# Reading mutations in a minibinder against a RelE/StbE toxin

How can a small helical protein cover a surface where aromatic and aliphatic side chains lie among charges, most of them positive? Burying nonpolar groups is generally favorable, while stripping water from charged ones is costly. The target posing this problem is a RelE/StbE family addiction module toxin from the Patescibacteria group.

Target sequence: MQNKYFVYIPKKPRKSVIKIPQPWQKRILDVLTALETNPFLGEKMHADMADRRKIVIWPYRIIYRIKEKEGIIEVLEIDHRQNMPYK

Starting 64-residue binder: QSEREREEEIRRLRERLSIIQFKILELEAEEEGRPSREVEEQIEELEEAYEELRQKLAKLERSS

Structure prediction before any mutation:
Amino acid sequence: MQNKYFVYIPKKPRKSVIKIPQPWQKRILDVLTALETNPFLGEKMHADMADRRKIVIWPYRIIYRIKEKEGIIEVLEIDHRQNMPYK
Amino acid sequence: QSEREREEEIRRLRERLSIIQFKILELEAEEEGRPSREVEEQIEELEEAYEELRQKLAKLERSS
């Protein structure tokens, strides 16, 4: 059987992405859809955020967490790189 | 068996939730630029369906 991850987008990152102008909004949504079958697409973050990965769609960044045991990807942040305190 | 049936139902619910979630996002993005009562009604219907399915999924995942 095909093991597909469920990508969950909570309200905060959802509100962020709907305000992002085109074409970045579409690119971000396409990447989020791709995570369903490519959960490790993003780059691992630093050790104190070891369960988290990031994808940069300049000037925006997506931060997400893989709950591998559950088959779930939880989107944590979608924001402009200048607004994020963690690089 | 019942374990296989449970896993199949979880997979189906997750697929439906994903489709509904991304459709809501697309509609919300369109409404942000140009509000429409028709689009608002579609979002409300999809949000209701999403919540119903999410509750069913939560019950199935707890019963493992």
């Amino acid at each position: 059987m095909q093991n597909k991850y469920f990508v969950y987008i909570p309200k905060k990152p959802r509100k962020s992405v709907i305000k992002i102008p085109q074409p970045w909004q579409k690119r971000i949504l396409d990447v989020l859809t791709a995570l369903e079958t490519n959960p490790f697409l993003g780059e691992k973050m630093h050790a104190d955020m070891a369960d988290r990965r990031k994808i940069v769609i300049w000037p925006y960044r997506i931060i997400y967490r893989i709950k591998e045991k559950e088959g779930i990807i939880e989107v944590l942040e979608i924001d402009h790189r200048q607004n994020m305190p963690y690089k | 068996q019942s374990e296989r049936e449970r896993e199949e139902e979880i997979r189906r619910l997750r697929e439906r939730l994903s489709i509904i979630q991304f459709k809501i996002l697309e509609l919300e993005a369109e409404e942000e630029g140009r509000p429409s009562r028709e689009v608002e009604e579609q979002i409300e219907e999809l949000e209701e369906a999403y919540e119903e399915l999410r509750q069913k999924l939560a019950k199935l995942e707890r019963s493992s």

All structures here are computed predictions, and outcomes come from scoring their interfaces, with nothing measured. Each design is made from and compared with the reference, the best design so far.

## L25E, E47S and Y50F

On binder helix 1, L25 packs against target R14. On helix 2, E47 grazes that arginine, and Y50 grazes target F6 and Y8. What happens when all three change?

The design is inferior by the score and has no reliable pose. Putting a charge in leucine's place may be costly, but the mutations cannot be separated.

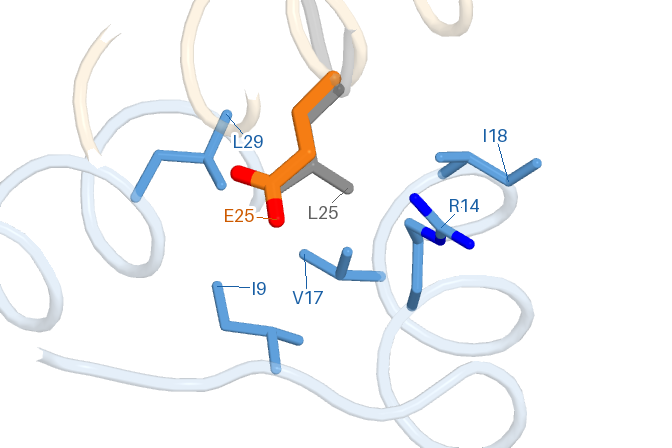
L25E laid onto the earlier pose near target R14, I18 and L29, with the old side chain gray, the new orange and target residues blue. The close-ups each come from a single predicted structure, whose polar contacts are dashed; the text counts only contacts that most of the models share.

## R14V, L17V, S18G and E28D

Binder R14, L17 and S18 rest on target F6, and E28 on target I18. The arginine also hydrogen-bonds to target E70's backbone, and the serine to target E36. How do shorter side chains fare?

Predicted binding is reduced, and the binder cannot be placed with confidence. Lost reach and the weaker helix preference of these residues may both contribute.

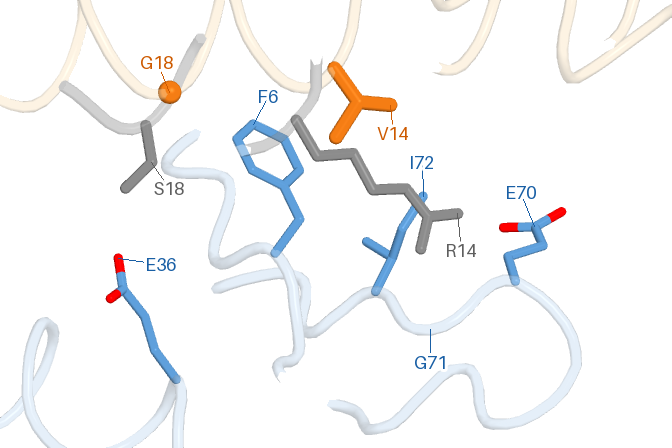
R14V and S18G near target F6, E36 and E70.

## F22G

F22 in helix 1 lies against target I9 and L32. What follows from removing its side chain?

Predicted binding is essentially unchanged. Glycine makes no lasting contact, and binder S18 loses its hydrogen bond. New contacts may compensate: I24 meets target R14, and E28 pairs with target K15. The starting design remains the reference.

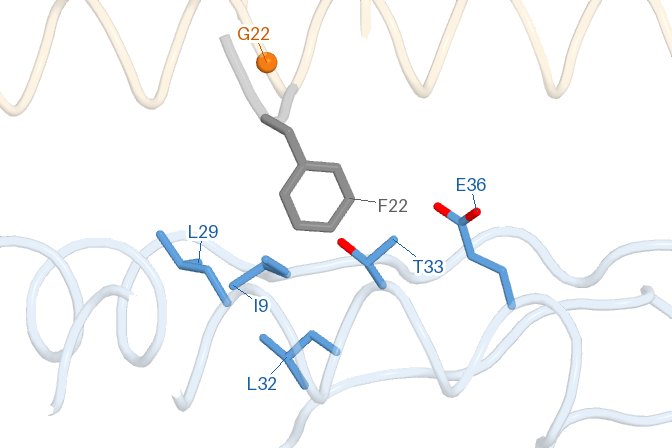
F22G beside target I9 and L32.

## E32L

E32 in helix 1 only brushes I18 and K19 on a target helix. What does leucine do here?

The mutation is predicted to be neutral and is not kept. Leucine packs against both residues, so added contact alone need not bring a gain.

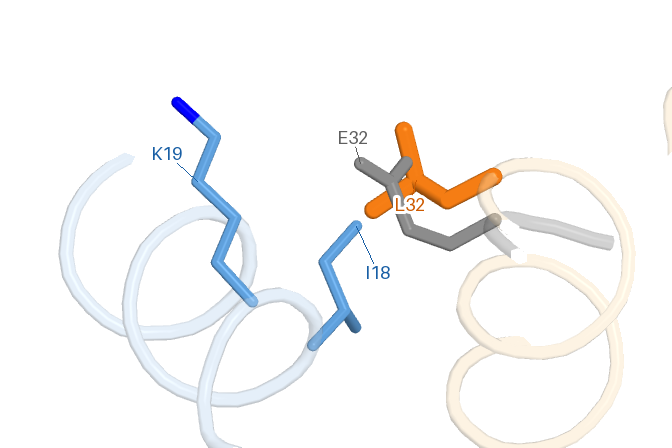
E32L beside target I18 and K19.

## Y50F

Binder Y50 skims F6 and Y8 on a target strand. Does its hydroxyl matter?

Removing it improves predicted binding, and this design becomes the reference. F50 settles against both rings, and binder Q21 gains contact with target Y8. A wholly nonpolar ring probably suits this aromatic patch better.

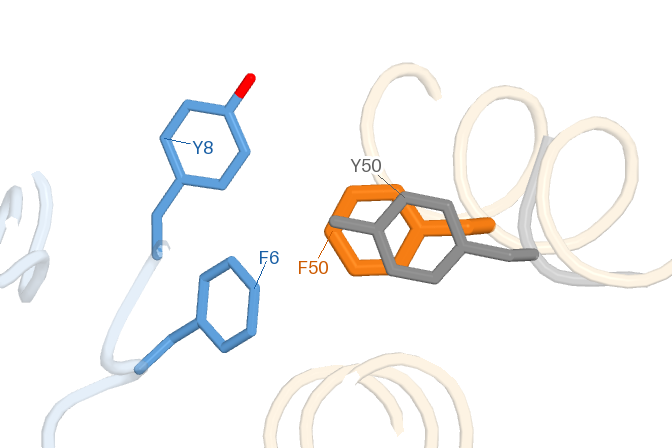
Y50F beside target F6 and Y8.

## A29L

A29 in helix 1 scarcely reaches target I18 and Q25. How does a larger side chain fare?

Predicted binding is about the same, so alanine stays. Leucine does reach target I18, but binder E28 already touches that residue, perhaps leaving little to gain.

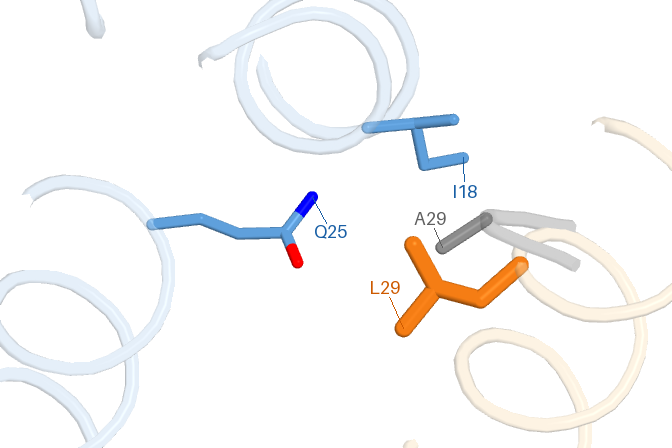
A29L near target I18 and Q25.

## E47D

In the reference, binder E47 forms a salt bridge with target R14. What if the acid is one carbon shorter?

The change is predicted to be neutral, and glutamate stays. Aspartate keeps the bridge, suggesting that charge matters more than length here.

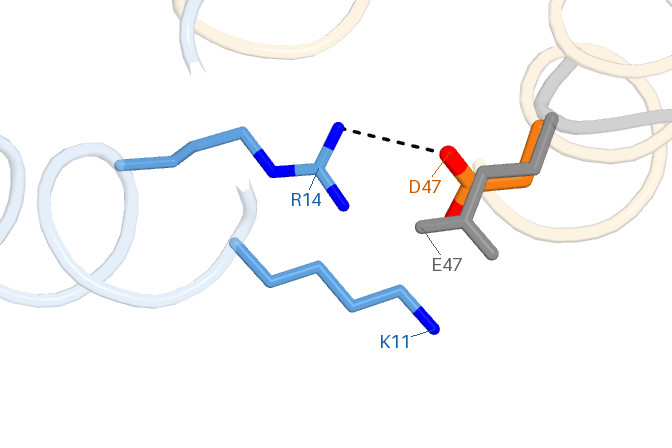
E47D near target K11 and R14.

## S18A, E61A and R62H

Binder S18 hydrogen-bonds to target E36. At the end of helix 2, E61 grazes target E70, and R62 has no lasting contact. What do two alanines and a histidine do?

The design is far superior by the score and becomes the reference. A18 rests on target F6, while A61 and H62 meet target K69 and E70, with histidine hydrogen-bonding to the latter. Binder E47 also gains a salt bridge to target K11. Closer packing and removal of an acid near target E70 may both help, though no mutation can be credited alone.

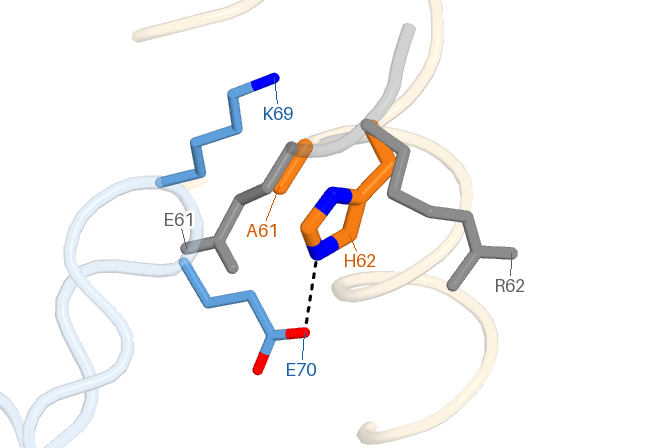
E61A and R62H near target K69 and E70, with the old binder laid onto the new pose.

## L25I, A61K and H62Y

Binder L25 contacts target R14, while A61 and H62 contact target K69 and E70. What comes of an isomer at the first position and larger residues at the others?

Predicted binding is greatly reduced. I25 keeps its contact and adds target L29, but K61 and Y62 both lose target K69, and the hydrogen bond to target E70 disappears. The disturbed helix end is a plausible cause, although isoleucine may contribute.

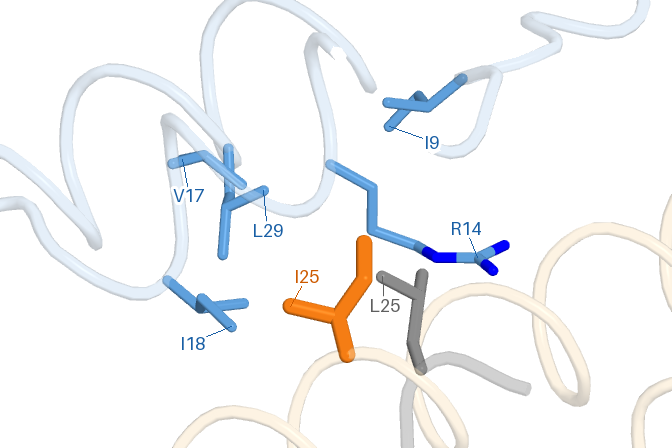
L25I among target R14, I18 and L29.

## A18T

Binder A18 sits against target F6. How does threonine compare?

It is predicted to be deleterious. Threonine still touches the ring, but contacts elsewhere with target I18, E70 and G71 are lost. Its branched, polar side chain may shift how the binder sits.

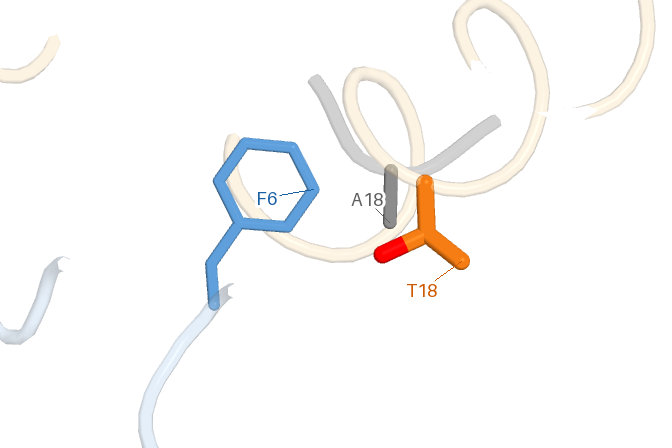
A18T beside target F6.

## I24L and E32Y

In helix 1, I24 touches target R14 and E32 touches target I18. What is the effect of leucine and tyrosine?

Predicted binding is improved, and both are carried forward. L24 keeps the arginine contact, Y32 spans target I18 and K19, and binder E47 adds packing with target K11. Leucine at 32 made the same contacts without benefit, so the gain may reflect the broader ring, L24's helix preference, or both.

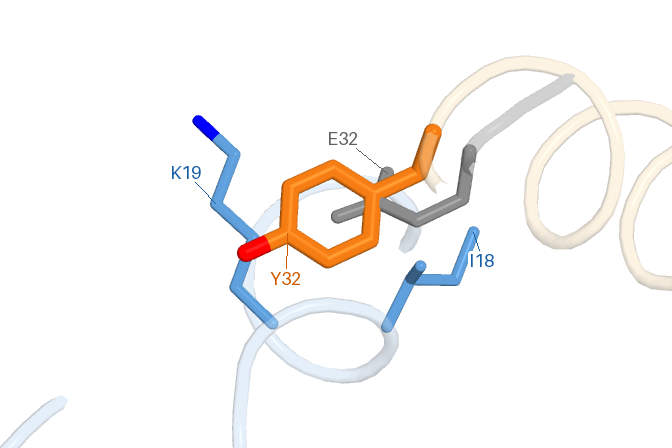
E32Y beside target I18 and K19.

## Q21V, L24Y and L57N

Q21 in helix 1 touches target F6, Y8 and I9 and hydrogen-bonds to the backbone of target V7 and I9. Binder L24 meets target R14, and L57 in helix 2 meets target E70 and I72. How does replacing all three turn out?

The design is far inferior by the score, with no dependable pose. Valine's side chain cannot make glutamine's hydrogen bonds, a likely cost, but the other mutations may share the blame.

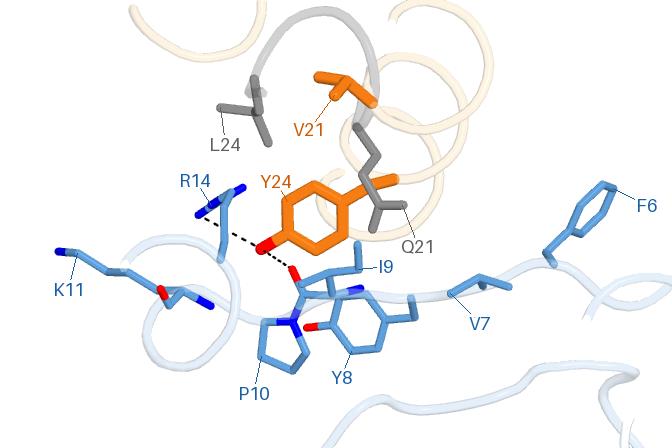
Q21V and L24Y near target V7, I9 and R14.

## I10M, E15D, E41R and R54Y

I10 in helix 1 brushes target E70, while binder E15 and E41 have no stable contacts. R54 in helix 2 lies on target Y8, near positively charged target K67. What do these mutations do together?

They are predicted to be beneficial, and all join the reference. M10 packs against target E70, and Y54 touches target Y8 and I72 while hydrogen-bonding to target K67. D15 and R41 stay out of steady contact. Trading repulsion for a hydrogen bond is a likely explanation, though it is not tested alone.

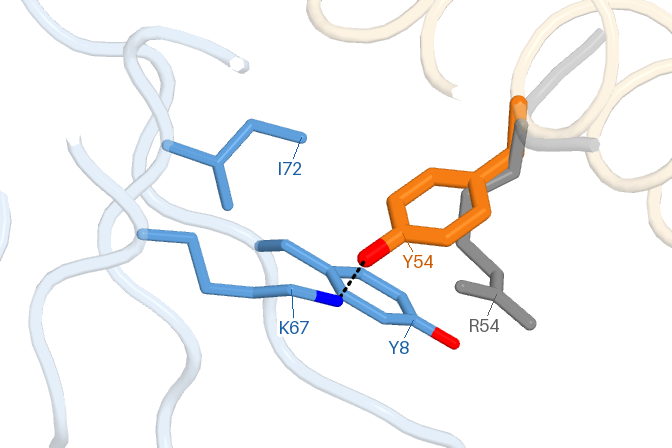
R54Y among target Y8, K67 and I72.

## Y32F, E47K and A61G

Binder Y32 covers target I18 and K19, E47 forms salt bridges with target K11 and R14, and A61 meets target K69 and E70. What follows from dropping a hydroxyl, reversing a charge and removing a methyl?

Predicted binding is reduced. F32 keeps its contacts, but K47 faces positive charges and G61 only grazes target K69. Repulsion probably contributes, perhaps alongside a looser helix end.

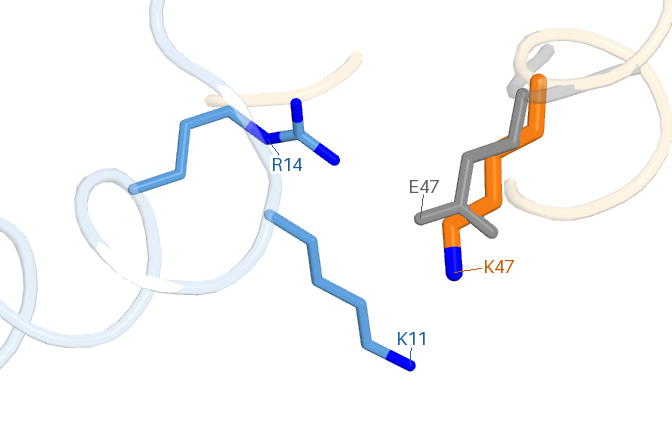
E47K near target K11 and R14.

## Q21A, Y32A and E47V

Binder Q21 bonds to the target backbone, Y32 lies over target I18 and K19, and E47 pairs with target K11 and R14. How do small nonpolar residues fare?

Together they are predicted to be strongly deleterious. A21 touches only target F6, A32 hardly reaches target I18, and V47 has no lasting partner. The losses of hydrogen bonds, packing and salt bridges probably add up.

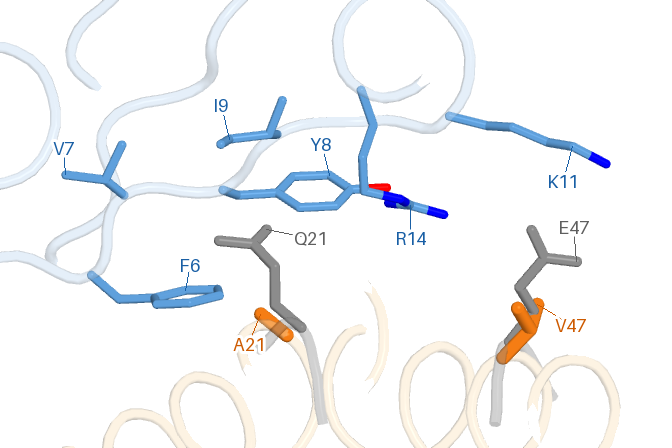
Q21A and E47V near target V7, I9, K11 and R14.

## Q21T and F50N

Binder Q21 and F50 both contact target F6 and Y8, with glutamine also bonding to the backbone. What happens with smaller polar residues?

Predicted binding is sharply reduced. T21 touches target I9 without the backbone bonds, and N50 merely skims target Y8 and R14. Threonine seems too short, and asparagine a poor match for the rings, though their effects are not separated.

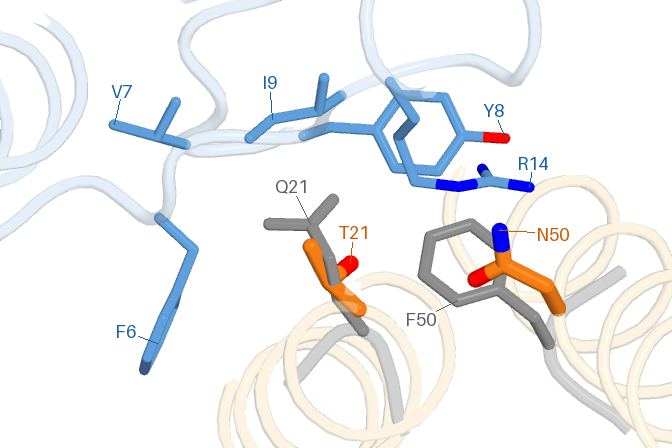
Q21T and F50N near target F6, Y8 and I9.

## What this target wants from a binder

The best design is far superior to the start by the score. It carries I10M, E15D, S18A, I24L, E32Y, E41R, Y50F, R54Y, E61A and R62H.

Final sequence: QSEREREEEMRRLRDRLAIIQFKLLELEAEEYGRPSREVERQIEELEEAFEELYQKLAKLAHSS

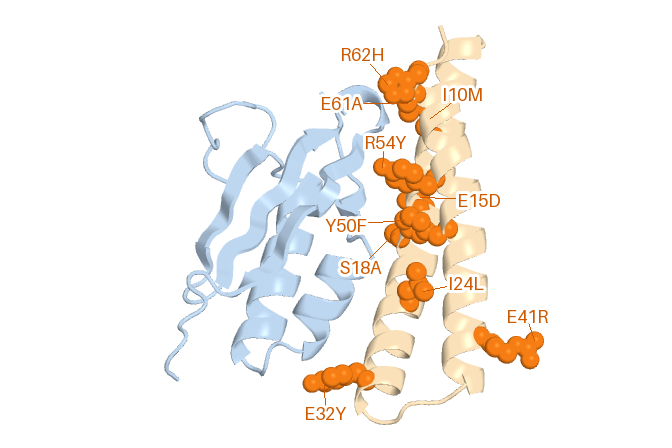
The final complex, with the target pale blue, the binder pale orange and side chains that differ from the start as orange spheres.

Around target F6 and Y8, the predictions favor a nonpolar ring at binder position 50 and a small alanine at 18, both supported by single mutations. Evidence elsewhere comes mostly from combined mutations. It favors glutamine at 21 to bond with the target backbone, an acid at 47 facing target K11 and R14, and tyrosine at 54 beside target K67.

In the best model, binder L24, L25 and Y32 cover the target helix, while E28 and E31 pair with its positive charges. Binder R14 and L17 rest on target F6, and A61 and H62 meet target K69 and E70.

The predictions argue against shortening residue 21, placing threonine at 18, or setting positive charges opposite the target's lysines and arginine. Leucine at 29 or 32 brings no predicted gain, and the ring at 22 appears dispensable in the starting design.